# Tuning a minibinder against a Brenneria PIN domain nuclease

The starting design is a helical minibinder of 85 residues, set against a largely helical face of its target, a PIN domain nuclease from Brenneria. Every structure and outcome here comes from structure prediction, and none has been measured.

Target sequence: MMYLLDTNIFLFLAYSSEHLTEEEKNIIQDAENELYFSAASIWEVAIKYALNKPDFNINPDALRKGLFDNGFKELAVKGEHSLNLLNFPESLSKDPFNRMLIAQANYENLSLLRRIIK

Starting design: NLLFKKIKEKYGKELREIFESYKYLSEKEVVEKVKKLVKEMIKEFPGVSKDDVLQAYREVVESELSGEGIYGLMAYSVIRQLRKQ

The two are predicted to dock like this:
């Protein structure tokens, strides 16, 4: 009932929710679920925004405000989350932001809602 | 989907207008206006379950507002709030 949303999932929810799967939509719209986003995901969005790529113009400050205003909770990044990375192999994901989310969800006992790749 | 088509035809432009008012209204004000409109939809289709109306509403918003601002967060917030009632 407590979910940490992967960066891509809450970006889809915010801007392209038709791209969510029905399972993802059902989890997000269930009033009994508590929804979290990580400060690490905001960092990822800020990095991509600062690169000024033509296909990525999502303002991270506006996104973070919208998440708070719509009932999401922010999960801060702690040293314990960083150390918990040592319990997960790099082969789990090549993306360091996704690896941090896995470590955070495991440490905080949250269910990670993410796309399964490969 | 007949319900989707009926809701889109009758309410689609008004939904778009309300969500676009986020430019000058607070999130709370927009969500409250959308909730009132969705409650009207539920009353309009008394033989249809609340959840089926909410699903059609979601699909209409996704059709009207795809790729435009952060309206999806508010749209799903409306569904969560109405399911608590």
């Amino acid at each position: 009932m407590m979910y940490l949303l992967d960066t891509n999932i809450f970006l889809f929810l915010a801007y392209s929710s038709e791209h969510l799967t029905e399972e993802e939509k059902n989890i997000i719209q269930d009033a009994e679920n508590e929804l979290y986003f990580s400060a690490a995901s905001i960092w990822e969005v800020a990095i991509k925004y600062a690169l000024n790529k033509p296909d990525f113009n999502i303002n991270p400050d506006a996104l973070r405000k919208g998440l708070f205003d719509n009932g999401f909770k922010e999960l801060a990044v702690k040293g314990e989350h960083s150390l918990n990375l040592l319990n997960f192999p790099e082969s789990l994901s090549k993306d360091p932001f996704n690896r941090m989310l896995i470590a955070q969800a495991n440490y905080e006992n949250l269910s990670l809602l993410r796309r399964i790749i490969k | 989907n007949l319900l989707f088509k009926k809701i889109k035809e009758k309410y689609g432009k008004e939904l778009r207008e309300i969500f676009e008012s986020y430019k000058y209204l607070s999130e709370k004000e927009v969500v409250e206006k959308v909730k009132k409109l969705v409650k009207e939809m539920i009353k309009e289709f008394p033989g249809v379950s609340k959840d089926d109306v909410l699903q059609a509403y979601r699909e209409v918003v996704e059709s009207e507002l795809s790729g435009e601002g952060i309206y999806g967060l508010m749209a799903y917030s409306v569904i969560r709030q109405l399911r608590k009632q």

The binder's fourth helix supplies most of the interface. Its Leu73 sits among target Leu13, Ala14 and Leu67, its Tyr76 lies against target Lys25 and Ile28, and its Arg80 hydrogen-bonds to the target backbone. From the third helix, binder Arg58 and Glu62 form salt bridges with target Glu22 and Lys25, respectively.

All changes are in the binder. Each mutant is built on, and compared with, the best design so far, called the baseline.

## Arg83Glu and Lys84Glu

Near the end of the fourth helix, Arg83 grazes target Gln29, Asp30 and Ala31, while Lys84 rests on that same alanine. With both changed to glutamate, the mutant is expected to be a much weaker binder and cannot be placed reliably. The new acids may repel target Asp30, though neither change can be blamed individually.

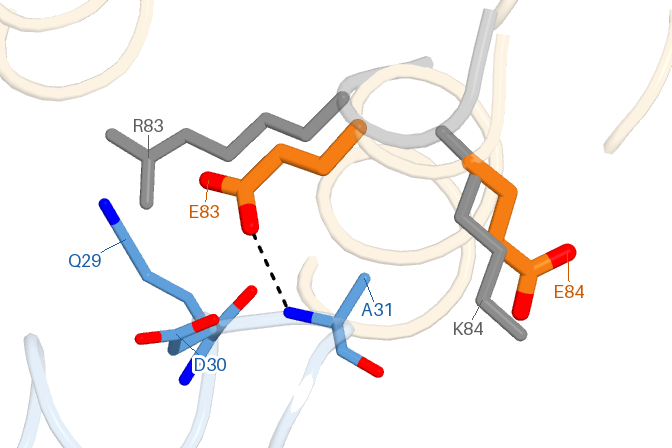
Arg83Glu and Lys84Glu beside target Gln29, Asp30 and Ala31, with old side chains gray, new ones orange and target residues blue. The close-ups each come from a single predicted structure, whose polar contacts are dashed; the text follows the consensus of the predictions, so the two can differ.

## Leu73Ala

Leu73 fills a patch formed by target Leu13, Ala14, Gly66, Leu67, Asn70 and Phe72. Trimming it to alanine is predicted to weaken binding greatly, and no dependable bound arrangement emerges. A methyl group probably leaves too much of this largely nonpolar patch unfilled.

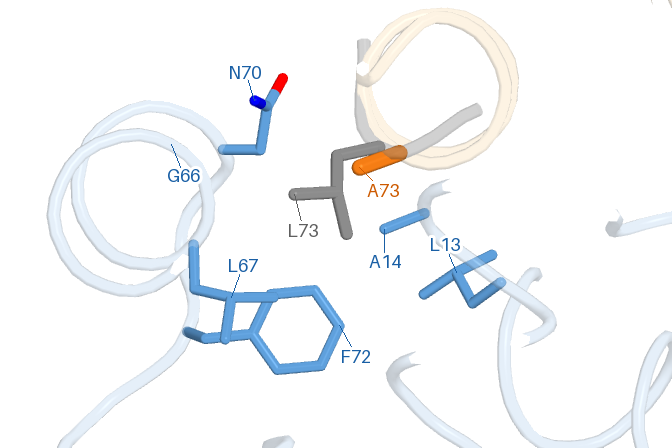
Leu73Ala among target Leu13, Ala14, Leu67 and Phe72.

## Ile70Leu

Binder Ile70, in the loop before the fourth helix, touches target Ala14 and Tyr15. With leucine here, the modelled interface improves, and this mutant becomes the baseline.

Leucine keeps the contact with target Tyr15 but leaves Ala14. Binder Arg58 also loses its hydrogen bond to target Gln29, and binder Tyr76 its contact with target Ser17. These losses do not explain the gain, although branching farther from the backbone may suit the loop.

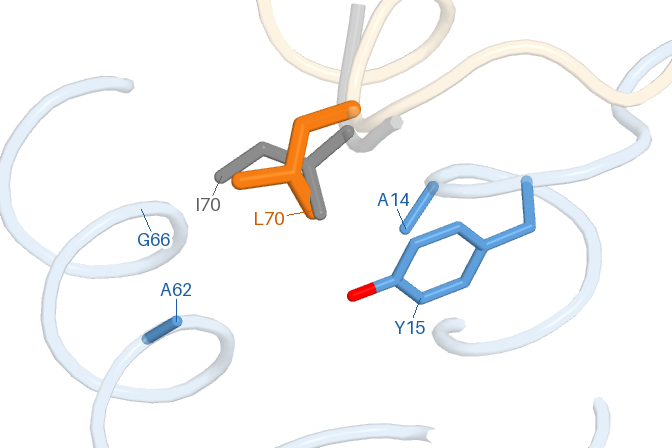
Ile70Leu near target Ala14, Tyr15, Ala62 and Gly66.

## Glu27Lys and Arg80Gln

Glu27, in the second helix, hydrogen-bonds to target Asn70 and lies near the similarly charged Asp69. Arg80 bonds to the target backbone at Ile28, Asp30 and Asn33 and leans on Gln29 and Leu35. The double mutant ranks far lower, with no trustworthy placement. Glutamine may be too short to replace arginine's bonds, but the two effects cannot be separated.

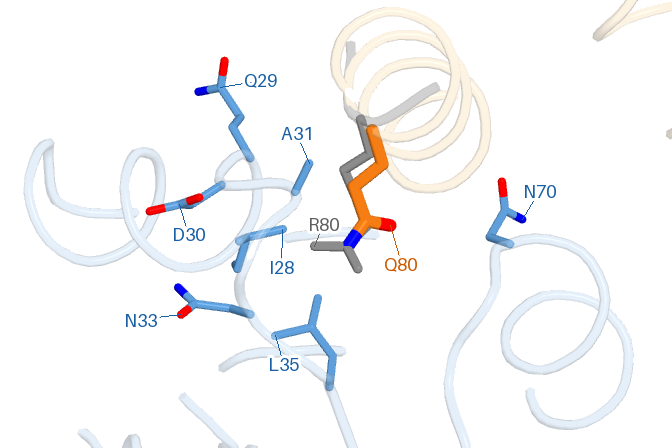
Arg80Gln near target Ile28, Gln29, Asp30, Asn33 and Leu35.

## Arg80Lys

This change keeps the positive charge where Arg80 meets the target backbone at Ile28, Asp30 and Asn33. The mutant is predicted to bind more weakly. Lysine touches target Gln29, Asp30 and Ala31 but retains only the backbone bond to Asn33. Charge alone seems insufficient: arginine's broad guanidinium group can reach separate carbonyls more readily than a compact amine can.

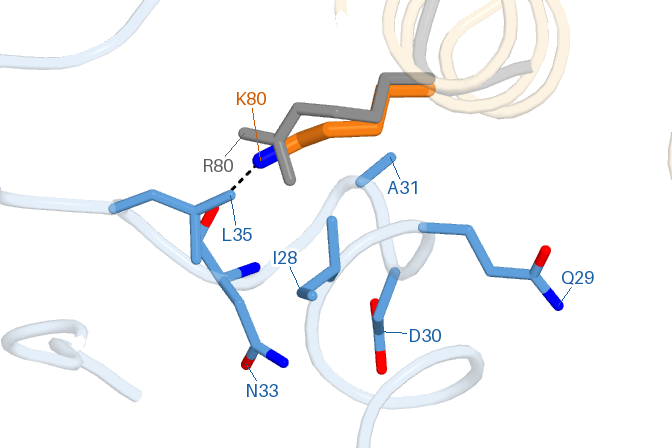
Arg80Lys beside target Ile28, Asp30, Ala31 and Asn33.

## Arg83His

In the baseline, Arg83 donates a hydrogen bond to the backbone of target Gln29. Histidine here is predicted to weaken binding. The bond survives, while binder Arg58 regains its bond to target Gln29 and binder Arg80 touches target Ala31. The contacts do not explain the decline, but histidine is mostly neutral, and positive charge may be useful near target Asp30.

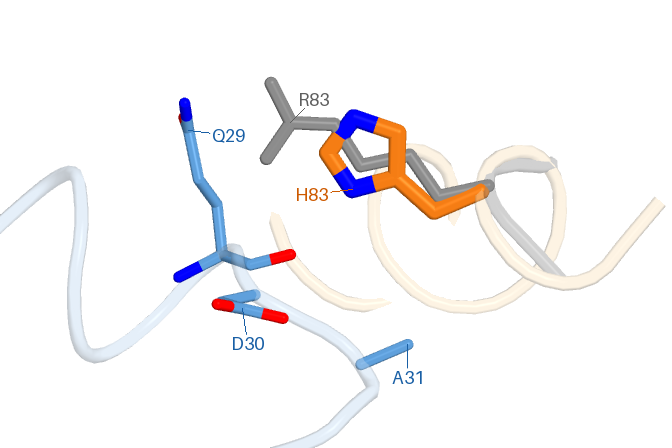
Arg83His beside target Gln29, Asp30 and Ala31.

## Met74Tyr

Met74, on the fourth helix, only brushes target Asn70. When it becomes tyrosine, the modelled interface deteriorates.

The ring settles against target Asn70, and binder Tyr71 gains a backbone bond to target Ala14. However, binder Glu27 loses its bond to target Asn70 and moves against Asp69, while binder Glu62 leaves target Glu18. The bulky ring may disturb its neighbours more than its own packing repays.

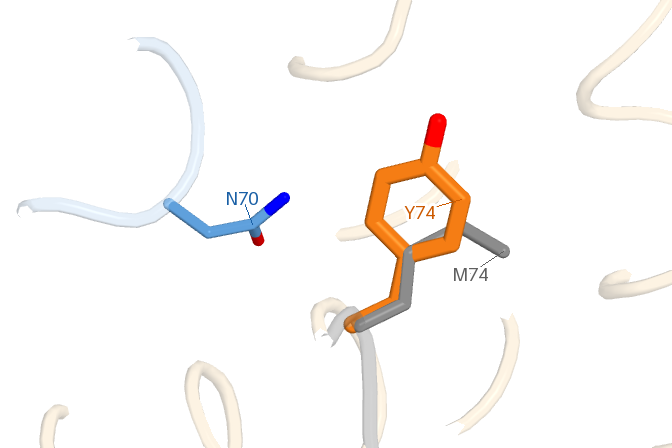
Met74Tyr next to target Asn70.

## Arg83Asn

Arg83, bonded to the backbone of target Gln29, now becomes a short, neutral amide. This mutant ranks lower. Asparagine only skims target Gln29 and Ala31, although binder Arg58 recovers its bond to target Gln29. Together with histidine, this suggests that position 83 benefits from length, positive charge or both.

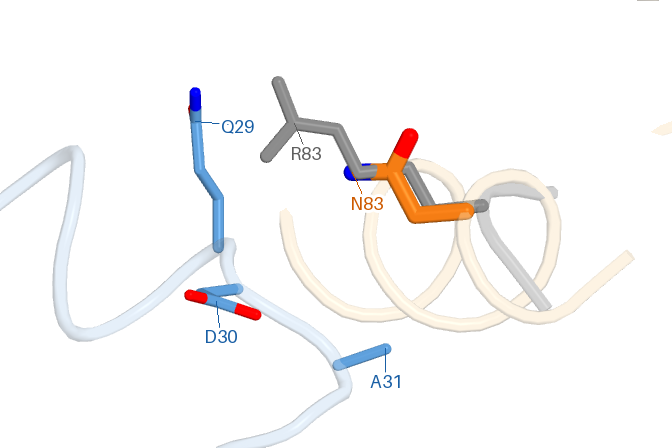
Arg83Asn near target Gln29, Asp30 and Ala31.

## Glu27Asp and Leu73Glu

One change shortens Glu27, the hydrogen-bond partner of target Asn70. The other puts an acid where Leu73 meets target Leu13, Ala14 and Leu67. The result is expected to be a far weaker binder, and its position on the target is uncertain. Burying a carboxylate among nonpolar groups is the likelier cause, since it must shed water without compensation, but the aspartate may contribute.

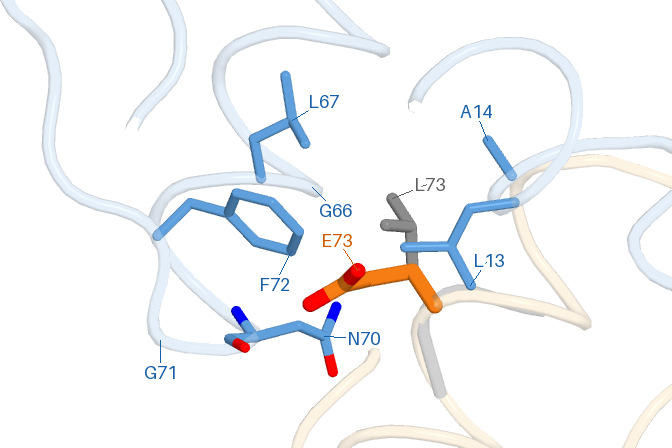
Leu73Glu, laid onto the earlier design's pose, among target Leu13, Ala14, Leu67 and Asn70.

## Leu73Met

Methionine offers another nonpolar side chain where Leu73 touches target Leu13, Ala14, Gly66, Leu67 and Asn70. The change is predicted to weaken binding. The contact with target Gly66 disappears while the others remain. A slender, flexible chain probably fills this patch less snugly than branched leucine.

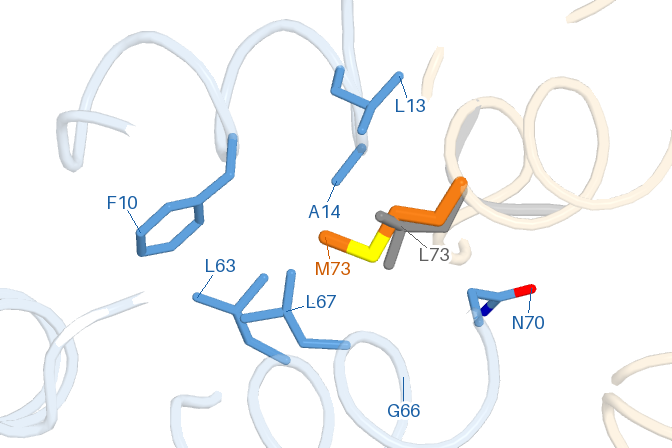
Leu73Met among target Leu13, Ala14, Gly66, Leu67 and Asn70.

## Glu62Asp

Binder Glu62 hydrogen-bonds to target Ser17, touches Glu18 and pairs with Lys25. With this acid shortened by one carbon, the design is predicted to bind more weakly.

Aspartate keeps all those partners, and binder Arg58 gains bonds to target Asn26 and Gln29. Yet binder Glu27 and Arg83 lose their bonds to target Asn70 and Gln29, respectively. Holding the same partners with a shorter side chain may shift the binder at a cost elsewhere.

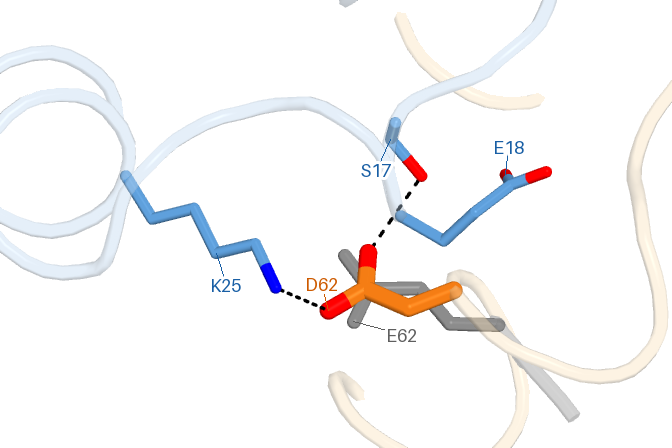
Glu62Asp facing target Ser17, Glu18 and Lys25.

## Glu27Arg

Glu27 bonds to target Asn70 beside the acidic Asp69, and arginine reverses its charge. The mutant ranks lower. Arginine forms a salt bridge with target Asp69 and touches Lys65 and Gly66, but gives up the bond to Asn70. That loss, or the approach to positively charged target Lys65, may outweigh the new ion pair.

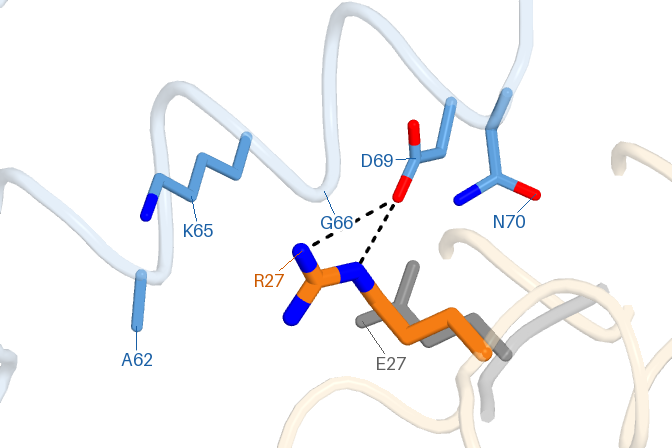
Glu27Arg near target Lys65, Gly66, Asp69 and Asn70.

## Leu73Phe

An aromatic ring replaces Leu73 in the patch around target Leu13, Ala14 and Leu67. Predicted binding is about the same, so leucine stays. Phenylalanine keeps leucine's partners and also reaches target Phe10 and Leu63. The patch apparently accepts a larger hydrophobic group, but extra contacts need not bring extra benefit.

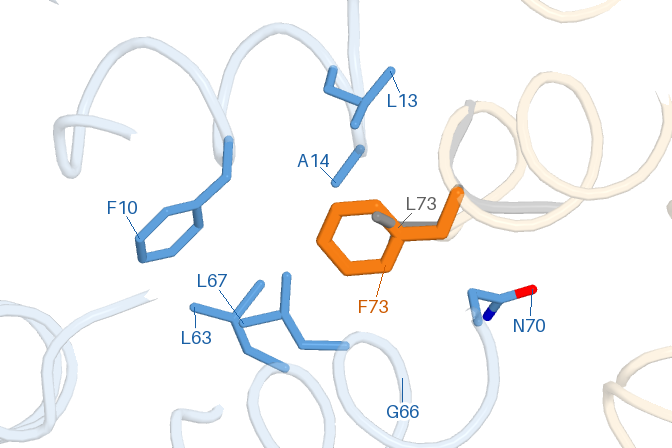
Leu73Phe among target Phe10, Leu13, Ala14, Leu63 and Leu67.

## Arg80Ile

Arg80 combines bonds to the target backbone with packing against target Gln29 and Leu35. With isoleucine, the modelled interface deteriorates sharply. Only the contact with target Gln29 remains. Isoleucine's side chain cannot donate hydrogen bonds, and the milder decline with lysine, which can, suggests that these bonds are central to arginine's role.

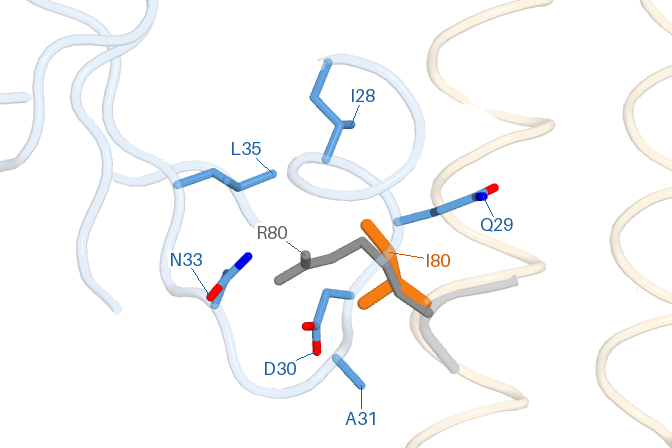
Arg80Ile near target Ile28, Gln29, Asp30, Asn33 and Leu35.

## Glu27Ser

A small, neutral residue replaces Glu27 beside target Asp69 and Asn70. The mutant is predicted to bind more tightly and becomes the baseline, retaining Ile70Leu. Serine preserves the hydrogen bond to target Asn70 without placing an acid near Asp69. It probably relieves repulsion while keeping the bond that arginine sacrifices.

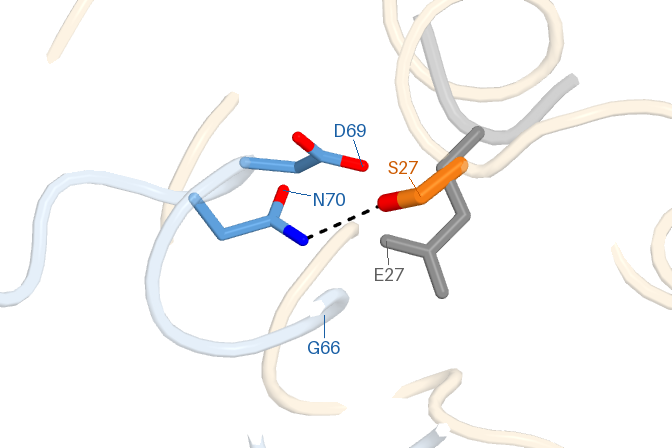
Glu27Ser beside target Gly66, Asp69 and Asn70.

## Leu70Lys

Binder Leu70 now rests against target Tyr15 and Leu63. The lysine mutant ranks about level with the baseline and is not carried forward.

Lysine still touches target Tyr15, while binder Leu25 comes against target Ala14, Tyr15 and Leu63. Binder Ser27 and Glu62 lose their hydrogen bonds to target Asn70 and Ser17, respectively. The gains and losses may roughly cancel.

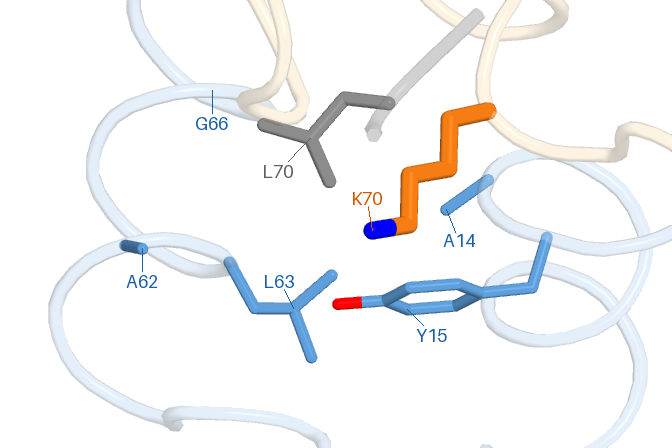
Leu70Lys near target Ala14, Tyr15 and Leu63.

## Tyr22Phe and Glu68Val

Neither Tyr22, in the binder's first helix, nor Glu68, in the loop before its fourth, makes lasting contact with the target. The double mutant is expected to be a stronger binder, and both changes join the baseline. The new residues make no lasting contact either, so the interface offers no explanation. An effect on the binder's own fold or charge is possible, but neither change can be credited alone.

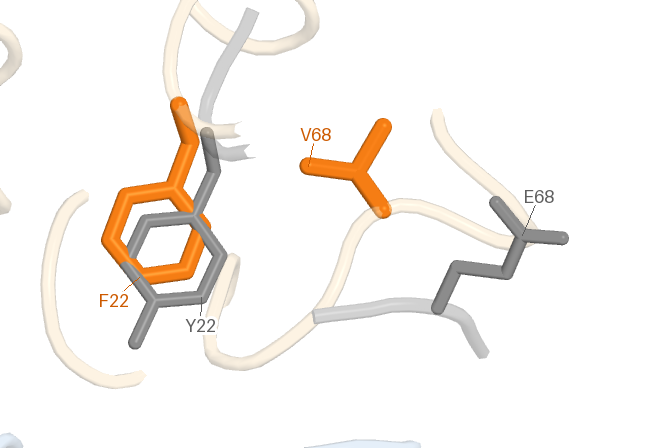
Tyr22Phe and Glu68Val, with no target residue close enough to be drawn.

## Lys5Glu and Glu9Lys

These changes swap the charges of two first-helix residues that have no persistent target partner. The modelled interface is essentially as good as before, and the baseline stays. Neither replacement engages the target and net charge is preserved, which probably accounts for the indifference.

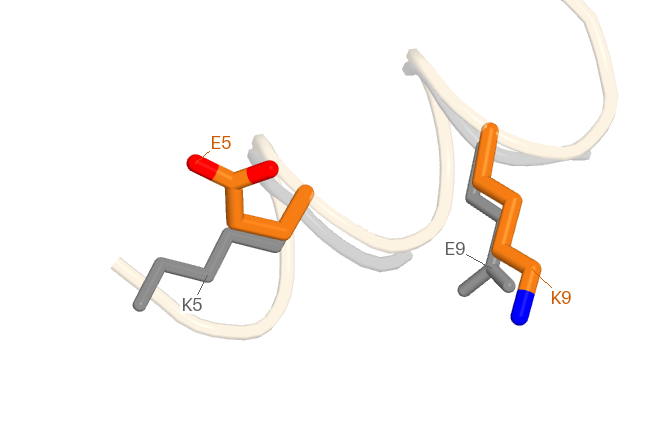
Lys5Glu and Glu9Lys, with no target residue near enough to show.

## Arg83Lys

Arg83 lies against target Gln29 and bonds to its backbone. Lysine leaves predicted binding about unchanged, so arginine is retained. The packing remains but the hydrogen bond goes. Since histidine keeps that bond and still ranks lower, a long, positive side chain seems to matter more here than the bond itself.

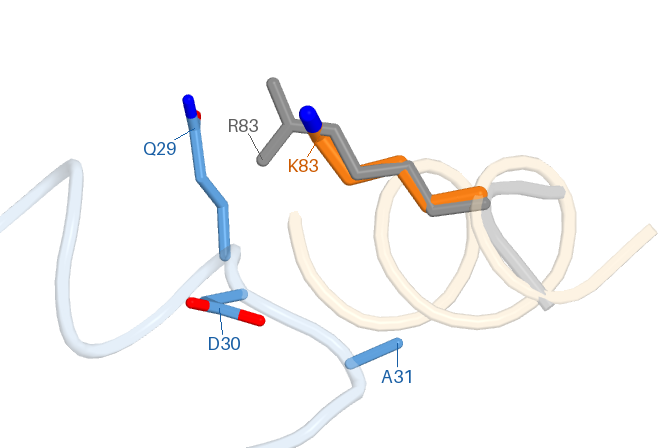
Arg83Lys beside target Gln29, Asp30 and Ala31.

## The final design

The best design carries Tyr22Phe, Glu27Ser, Glu68Val and Ile70Leu. It ranks far higher than the start, and its interface is predicted with confidence.

Final sequence: NLLFKKIKEKYGKELREIFESFKYLSSKEVVEKVKKLVKEMIKEFPGVSKDDVLQAYREVVESELSGVGLYGLMAYSVIRQLRKQ

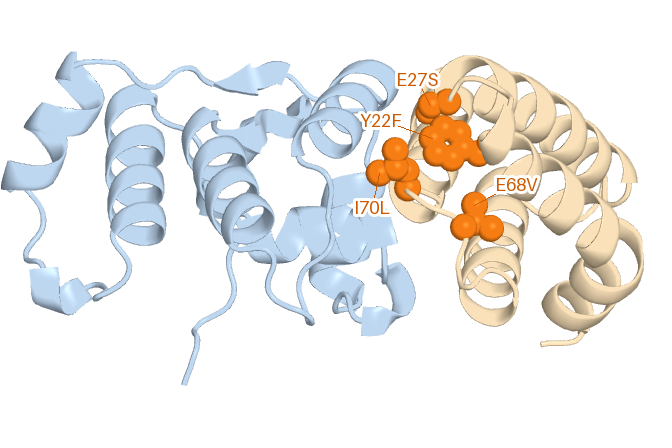
The whole final complex, with the target pale blue, the binder pale orange and side chains that differ from the start as orange spheres.

## What this target wants from a binder

The predictions favor two anchors on the binder's fourth helix. Position 73 needs a substantial hydrophobic side chain, leucine or phenylalanine, against target Leu13, Ala14 and Leu67. Position 80 does best with arginine, bonded to the target backbone at Ile28, Asp30 and Asn33. Binder Tyr76 and Arg58 also sit in the interface, but their preferences are untested.

Around the anchors, the predictions favor glutamate over aspartate at binder position 62, arginine or lysine at 83, and a small, neutral hydrogen-bonding residue, serine, at 27. At binder position 70, beside target Tyr15, leucine outranks isoleucine and lysine is tolerated. Binder Phe22 and Val68 are favored when introduced together, for reasons the contacts leave open.

The predictions argue against alanine, methionine and probably an acid at binder position 73, and against giving up the backbone bonds at 80. They also disfavor tyrosine at 74, arginine at 27 and a pair of acids at 83 and 84.